User: What surface does this antibody Fv cover on its target, a KEOPS complex subunit from Thermococci?

Target: MEVKARVEIVWHYGDDAKARAIAEAIQVDNESMPEELKKSLNVQTRWVDGDVITKVKYSGEIDTLIKALDDIVFSVKIAEDSVEV

Starting Fv: VH: EVQLVQSGAEVKKPGASVKVSCEASGYTFLRHTINWVRQATGQGPEWMGWMKPHTGWTGYAQKFQGRVTLTGDTSISTAYMELSSLRSEDTAVYYCARVLLYPGLSGVGPLDLWGRGTLVTVSS VL: DIVMTQSPSILSASVGDRVTITCRASQTVSTKLAWYQQKPAEAPKLLIYKASTLQSGVPSRFSGSGSGTEFTLTISSLQPDDFGIYYCQQYQGSSANFGQGTKVEIK

In silico complex, binder last:
Amino acid sequence: MEVKARVEIVWHYGDDAKARAIAEAIQVDNESMPEELKKSLNVQTRWVDGDVITKVKYSGEIDTLIKALDDIVFSVKIAEDSVEV
Amino acid sequence: EVQLVQSGAEVKKPGASVKVSCEASGYTFLRHTINWVRQATGQGPEWMGWMKPHTGWTGYAQKFQGRVTLTGDTSISTAYMELSSLRSEDTAVYYCARVLLYPGLSGVGPLDLWGRGTLVTVSS
Amino acid sequence: DIVMTQSPSILSASVGDRVTITCRASQTVSTKLAWYQQKPAEAPKLLIYKASTLQSGVPSRFSGSGSGTEFTLTISSLQPDDFGIYYCQQYQGSSANFGQGTKVEIK
């Protein structure tokens, strides 16, 4: 099934240093995205006032979108574990 | 100890399939992408593909697209590589390997932990 | 597909020599390059990643440099344990191709 989607995910941390560390880690990974995936998927993560905001634009197969969103959420979880200890 | 333990050597006839297992221990299986690499005698390693355990997401080298299937079973921390329609050219040692850093949306990266390899021999 | 070409194919050297191996990519791979050492009947061992970052537990006589399309692995003073085959690997984007290898052998 083909879809066009825009997704915005906001993580509320209430801590600018934590939000920045998480957003910068995720942004580096997304910039390394394979060129084939970049043709259908755009992901940008930033931080604002203790929040992490990820914006996703996608056009293509829905299964790829689902996997990408799961991977983005998983990447945030990994980044959280790194900054909490 | 941190390791990847692969299944034993296989002898197959042309046209058959082979499924190699790769069991992870000593680290969190879900947090690392697995790559598969093969190496024929006297040749360099040849990258085959990657699999992310937490989503089942995969990517394949173009050469193997349609013949290779990479899967995982998170309940037993095990990755699998299945190669179908075997030919004599597929005779090689097959390795599973862990990506050192979490690659984000990528499935490839530096491979810091390797299994010992599984010899697959395809002969008539 | 990105083609990785190593030079030389065979390098004869003595213990104590400074050894340099070159890896060239057909397209830019930025700094997404790893170096491996492989001994007979063993899996490859990661030495360097991100072009110049030394893997934990690897002796400091190993170093890497380069970016884009040209990369170098250097062994500052070759030791007996360093003889074997060395491979570069790019991991840019959707593939992770290896070079054909450089055999380092006793002169």
């Amino acid at each position: 099934m083909e879809v066009k989607a825009r997704v915005e995910i906001v993580w509320h941390y209430g801590d600018d240093a934590k939000a920045r560390a998480i957003a910068e880690a995720i942004q580096v990974d997304n910039e390394s995205m394979p060129e084939e995936l970049k043709k259908s998927l755009n992901v940008q993560t930033r931080w604002v006032d203790g929040d992490v905001i990820t914006k996703v634009k996608y056009s293509g197969e829905i299964d790829t979108l689902i996997k990408a969103l799961d991977d983005i959420v998983f990447s945030v979880k990994i980044a959280e574990d790194s900054v909490e200890v | 100890e941190v390791q990847l333990v692969q299944s034993g050597a296989e002898v197959k006839k042309p046209g058959a399939s082979v499924k190699v297992s790769c069991e992870a221990s000593g680290y969190t299986f879900l947090r690392h992408t697995i790559n598969w690499v093969r190496q024929a005698t006297g040749q360099g390693p040849e990258w085959m593909g990657w699999m992310k355990p937490h989503t089942g997401w995969t990517g394949y080298a173009q050469k193997f697209q349609g013949r290779v299937t990479l899967t995982g079973d998170t309940s037993i921390s095990t990755a699998y590589m299945e190669l179908s329609s075997l030919r004599s050219e597929d005779t090689a040692v097959y390795y599973c390997a862990r990506v050192l850093l979490y690659p984000g949306l990528s499935g490839v990266g530096p491979l810091d932990l390797w299994g010992r390899g599984t010899l697959v021999t395809v002969s008539s | 597909d990105i083609v990785m070409t190593q030079s030389p194919s065979i390098l004869s050297a003595s213990v104590g020599d400074r050894v340099t191996i070159t890896c060239r990519a057909s397209q830019t791979v930025s700094t997404k390059l790893a170096w491996y050492q492989q001994k007979p009947a063993e899996a490859p061992k990661l030495l360097i990643y991100k072009a110049s970052t030394l893997q934990s537990g690897v002796p400091s006589r190993f170093s890497g440099s380069g970016s884009g399309t040209e990369f170098t692995l250097t062994i500052s003073s070759l030791q007996p344990d360093d003889f074997g085959i060395y491979y570069c690997q790019q991991y840019q984007g959707s593939s992770a191709n290896f070079g054909q290898g450089t055999k380092v052998e006793i002169k």

Expert: It covers a helical face from target Lys67 to Asp81, along with residues between Asn30 and Val43, a mix of acidic and hydrophobic surface. Numbering is sequential along each chain, not an antibody scheme. All structures and binding changes here are computed, with none confirmed by measurement.

User: How does binding shift, if at all, with light-chain p.Gln92Phe?

Expert: Predicted binding shifts upward, making this the reference, the design that the next step builds on and is compared with. Neither residue holds a steady target contact at this step, so the contacts leave the gain unexplained.

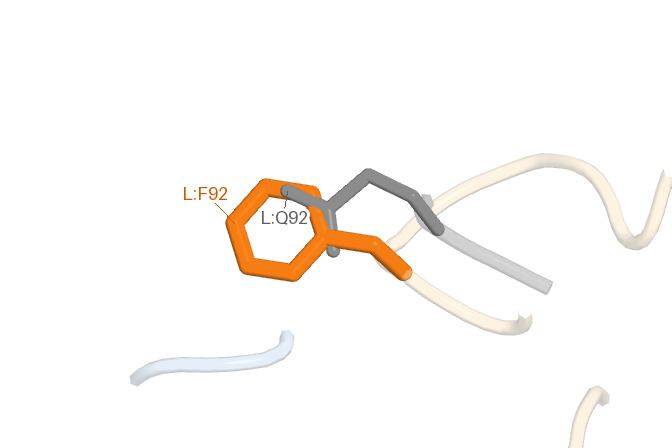
Light-chain p.Gln92Phe has the old side chain gray and the new one orange, with no target residue (otherwise blue) near enough to draw. Only one of the repeated predictions is pictured each time, with dashes for its possible hydrogen bonds; the text counts only contacts that most of the models share.

User: Can I order heavy-chain p.Gly104Ala without losing binding?

Expert: Yes, binding is expected to improve, and the substitution is kept. Glycine grazes target Asp29, Asp71 and Ser75, and alanine also brushes Asn30. Neighboring heavy-chain Leu105 trades packing against target Asp71 for Leu41. The added methyl may restrain CDR-H3 in a useful shape.

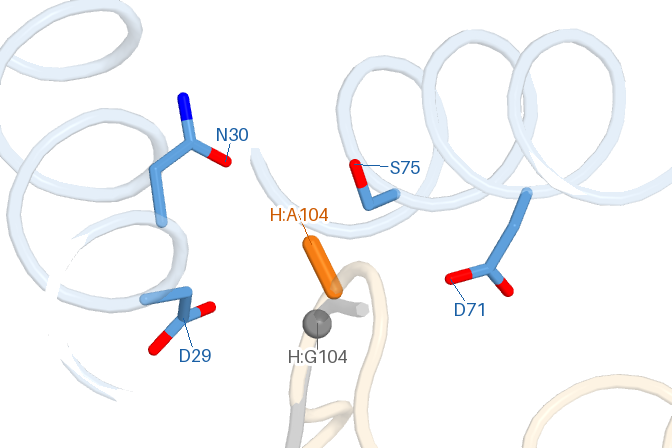
Heavy-chain p.Gly104Ala appears with target Asp29, Asn30, Asp71 and Ser75.

User: Does heavy-chain p.Leu105Ile make the association less stable?

Expert: No, modelled stability is about the same, and the reference stays. Isoleucine loses target Val43 but still rests against Met33, Leu41, Ala68 and Ile72, keeping the backbone hydrogen bond to Asp71. This hydrophobic pocket seems to accept either isomer.

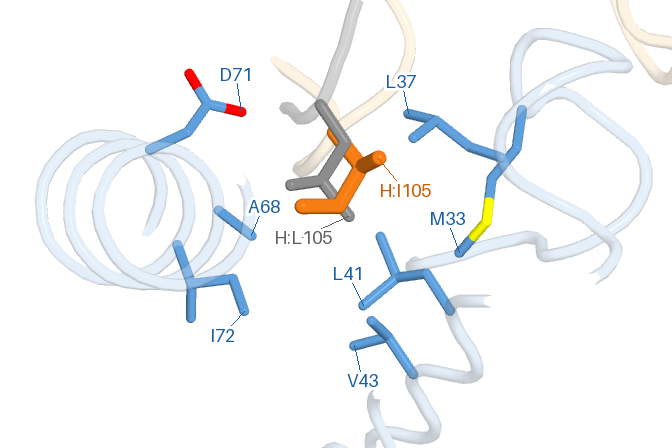
Heavy-chain p.Leu105Ile appears with target Met33, Leu41, Val43, Ala68 and Ile72.

User: Does heavy-chain p.Lys52Arg + p.His54Arg + p.Tyr102Ile improve affinity?

Expert: No, predicted affinity is steady, so none is kept. The pose shifts, and Ile102 gives up tyrosine's contacts with target Asp71, Phe74, Ser75 and Ile78. In CDR-H2, Arg52 retains the salt bridge to target Asp71 and adds a hydrogen bond to Ser75, while Arg54 gains a salt bridge to target Asp70. These gains may offset the loss.

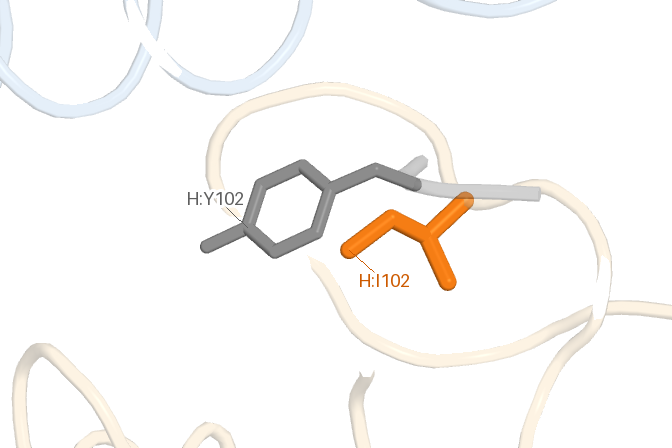
Heavy-chain p.Tyr102Ile is shown with the old binder laid onto the new pose and no target residue in drawing range.

User: Is heavy-chain p.Arg31His + p.Pro103Asn + light-chain p.Lys32Asn enhancing, neutral or detrimental?

Expert: Enhancing, by prediction, and all three join the reference. Heavy-chain His31 keeps target Ile78 but loses the salt bridge to Asp81, and heavy-chain Asn103 only skims target Asp71. Light-chain Asn32 loses a hydrogen bond to target Ser32. Elsewhere, heavy-chain His54 gains a hydrogen bond to target Asp70, and heavy-chain Ala104 and Leu105 pick up target Ile72 and Val28, respectively. The loops may settle better, but no single substitution can take the credit.

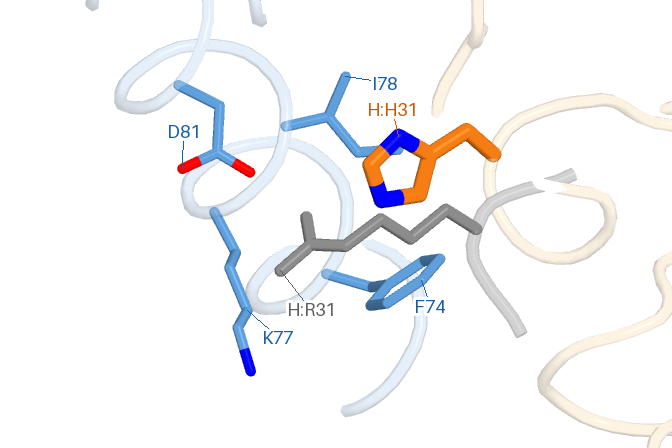
Heavy-chain p.Arg31His appears with target Phe74, Lys77, Ile78 and Asp81.

User: Which way, if any, does heavy-chain p.Leu105Asp move binding?

Expert: Predicted binding moves downward, so leucine stays. Aspartate loses target Val28, Met33 and Ile72 and sits near the like-charged Asp71. Burying a carboxylate beside another acid is probably costly.

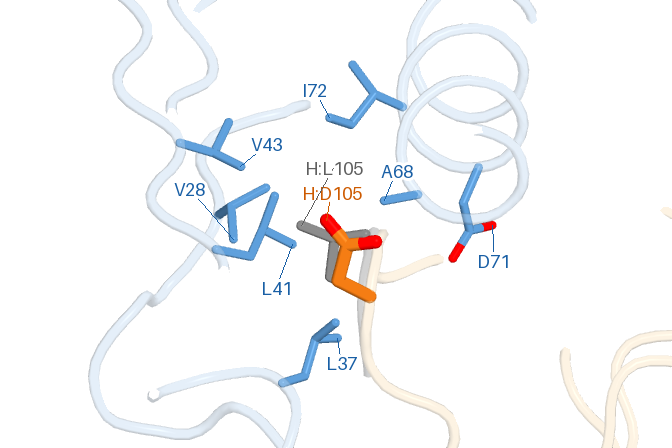
Heavy-chain p.Leu105Asp appears with target Val28, Leu41, Ala68, Asp71 and Ile72.

User: Can I order light-chain p.Asn32Tyr without worrying about binding?

Expert: Yes, binding is expected to hold steady, and the reference is unchanged. This CDR-L1 asparagine brushes target Ser32, whereas tyrosine leans on target Asp29 and hydrogen-bonds to it. The extra contact brings no evident benefit.

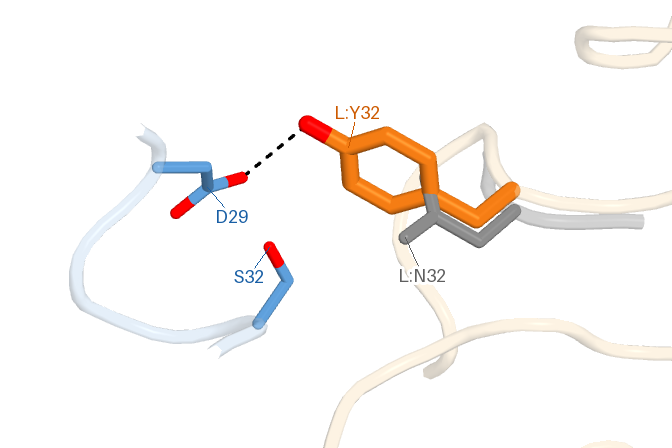
Light-chain p.Asn32Tyr appears with target Asp29 and Ser32.

User: Does heavy-chain p.Thr28Asp destabilize the association?

Expert: No, computed stability is about the same, and threonine stays. Neither residue at this CDR-H1 position steadily engages the target. The hydrogen bond from heavy-chain His54 to target Asp70 disappears without apparent cost.

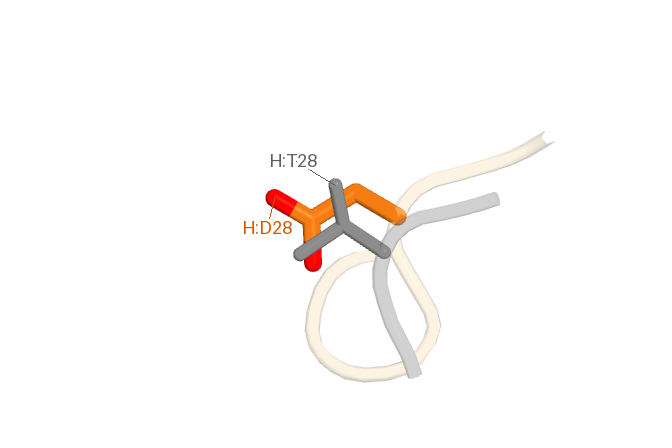
Heavy-chain p.Thr28Asp is shown with no target residue close enough to draw.

User: Does heavy-chain p.Tyr102Arg + p.Leu105Glu + light-chain p.Ser94Asp improve affinity?

Expert: No, predicted affinity drops sharply, and the reference stands. In a shifted pose, heavy-chain Arg102 forms a salt bridge with target Asp71 but abandons Phe74, Ser75 and Ile78. Heavy-chain Glu105 loses the pocket packing, and light-chain Asp94 loses serine's hydrogen bond to the target Glu35 backbone. One new salt bridge apparently cannot repay all this, though the blame cannot be divided.

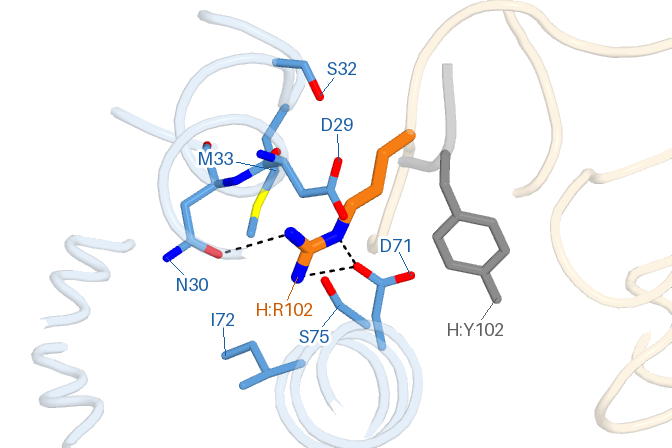
Heavy-chain p.Tyr102Arg appears with target Asp71, Ile72 and Ser75, the old binder laid onto the new pose.

User: How would you classify heavy-chain p.Tyr102Asp?

Expert: Strongly detrimental to predicted affinity, so it is dropped. Tyrosine hydrogen-bonds to target Asp71 and lies across Phe74, Ser75 and Ile78. Aspartate does neither, and its charge probably repels Asp71.

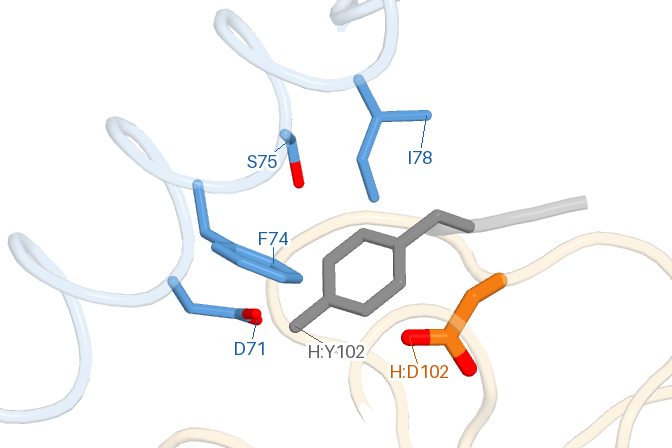
Heavy-chain p.Tyr102Asp appears with target Asp71, Phe74, Ser75 and Ile78.

User: How does binding shift, if at all, with heavy-chain p.Leu105Phe?

Expert: Modelled binding shifts far downward, and leucine remains. The ring reaches target Asp29, Asn30, Leu37 and Val43, but loses Val28, Ala68 and the backbone hydrogen bond to Asp71. It may be too bulky to sit where leucine does.

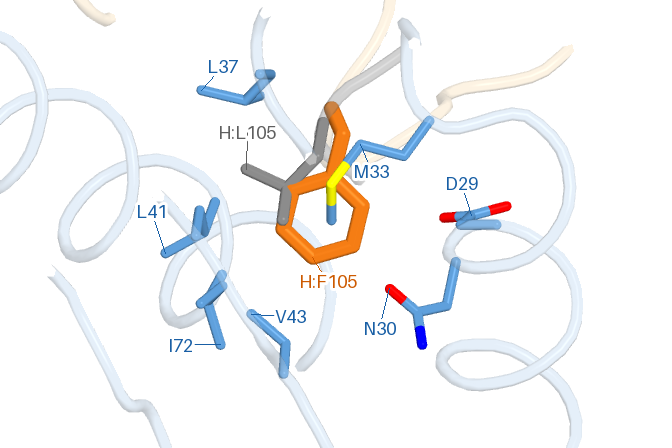
Heavy-chain p.Leu105Phe appears with target Asp29, Asn30, Met33, Leu37 and Ile72.

User: Can I order heavy-chain p.Tyr102Ile alone without losing binding?

Expert: No, binding is predicted to drop, so tyrosine stays. Isoleucine contacts target Ser75, Ile78 and Ala79, but loses Phe74 and the Asp71 hydrogen bond. This fits the idea that the two arginines compensate in the earlier combination, although that step has a different reference and pose.

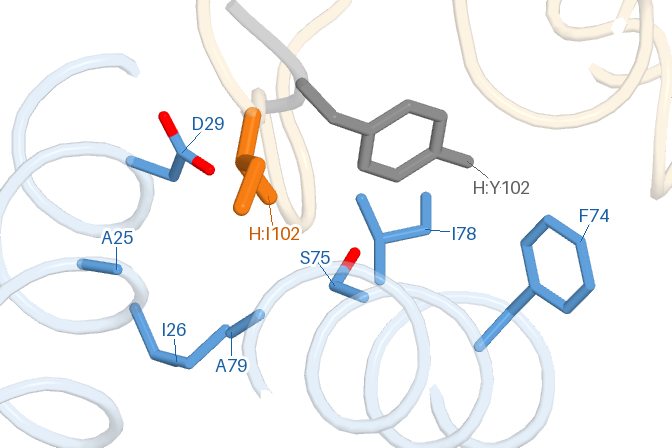
Heavy-chain p.Tyr102Ile appears with target Phe74, Ser75, Ile78 and Ala79.

User: Does light-chain p.Gly93Leu make the association less stable?

Expert: Yes, the modelled association is less stable, and glycine is retained. Its backbone hydrogen-bonds to the backbone of target Ser32, while leucine merely grazes Glu31 and Ser32. Light-chain Phe92 gains a backbone bond to that serine, apparently not enough. Glycine may permit a CDR-L3 shape that leucine disfavors.

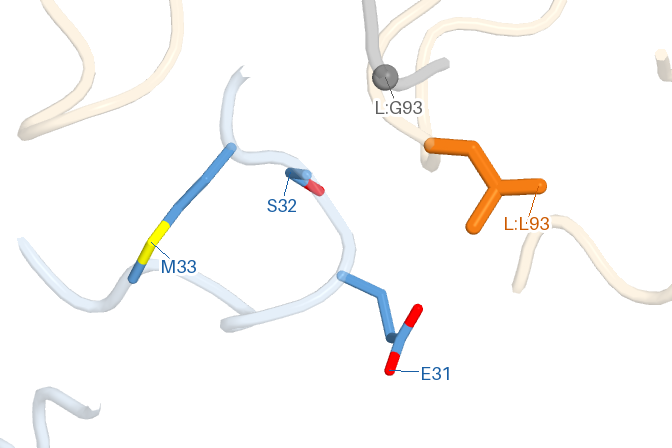
Light-chain p.Gly93Leu appears with target Glu31, Ser32 and Met33.

User: Does heavy-chain p.Thr55Ser improve affinity?

Expert: Yes, predicted affinity improves, and serine enters the reference. Both residues only skim target Asp70 from CDR-H2, and heavy-chain Ala104 loses its packing against target Ile72. The contacts do not account for the gain.

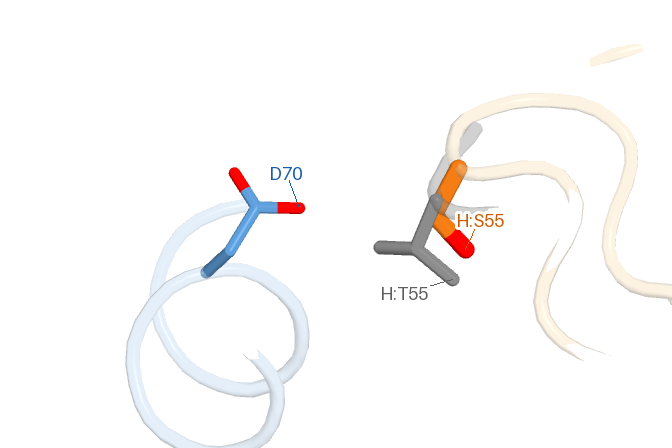
Heavy-chain p.Thr55Ser appears with target Asp70.

User: Is heavy-chain p.Leu101Gly enhancing, neutral or detrimental?

Expert: Neutral in the predictions, so the reference holds. Despite lying in CDR-H3, neither residue has a lasting target contact, which may be why the side chain is dispensable.

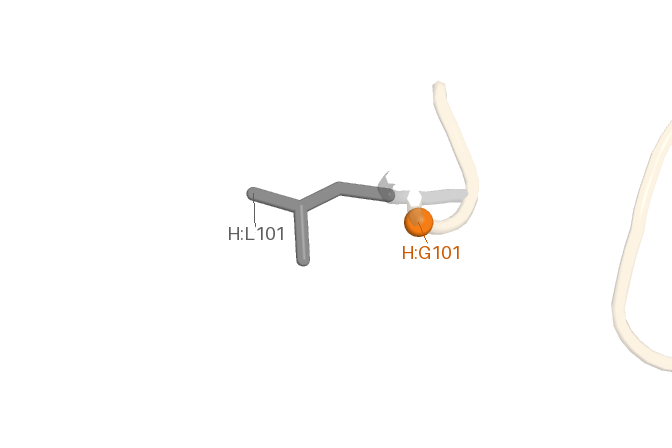
Heavy-chain p.Leu101Gly is shown with no target residue in drawing range.

User: Which way, if any, does heavy-chain p.Leu105Tyr move binding?

Expert: Predicted binding falls steeply, and leucine stays. Like phenylalanine, tyrosine reaches target Asp29 and Asn30 while losing Val28 and Ala68. It keeps the backbone hydrogen bond to target Asp71 and adds a hydrogen bond to Asn30, so ring bulk seems a likelier shared problem than missing bonds.

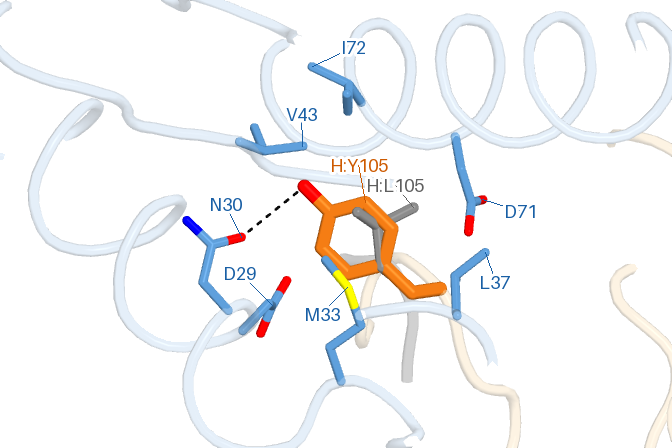
Heavy-chain p.Leu105Tyr appears with target Asp29, Asn30, Met33, Asp71 and Ile72.

User: Which design is best overall, and what does this target want?

Expert: The best carries heavy-chain p.Arg31His + p.Thr55Ser + p.Pro103Asn + p.Gly104Ala and light-chain p.Lys32Asn + p.Gln92Phe. It is predicted to bind far better than the start, with a confidently modelled interface.

Final Fv: VH: EVQLVQSGAEVKKPGASVKVSCEASGYTFLHHTINWVRQATGQGPEWMGWMKPHSGWTGYAQKFQGRVTLTGDTSISTAYMELSSLRSEDTAVYYCARVLLYNALSGVGPLDLWGRGTLVTVSS VL: DIVMTQSPSILSASVGDRVTITCRASQTVSTNLAWYQQKPAEAPKLLIYKASTLQSGVPSRFSGSGSGTEFTLTISSLQPDDFGIYYCQQYFGSSANFGQGTKVEIK

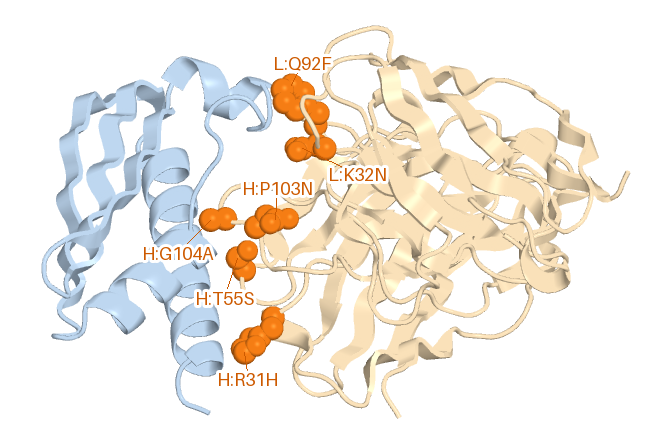
The final complex shows the target pale blue, the binder pale orange and the side chains changed from the start as orange spheres.

The predictions favor two heavy-chain anchors. Position 105 suits a branched aliphatic side chain, leucine or isoleucine, against target Met33, Ala68 and Ile72. Position 102 suits tyrosine, which hydrogen-bonds to target Asp71 while covering Phe74, Ser75 and Ile78. Around them, heavy-chain Lys52 pairs with target Asp71, and heavy-chain His54 and Trp57 add packing. Light-chain Phe92, Gly93 and Ser94 line target Glu31 to Glu35, with glycine preferred over leucine at 93.

The predicted gains come from substitutions around the anchors, often without a clear new contact. The predictions argue against acids at either anchor, aromatic rings at heavy-chain 105, and isoleucine alone at heavy-chain 102.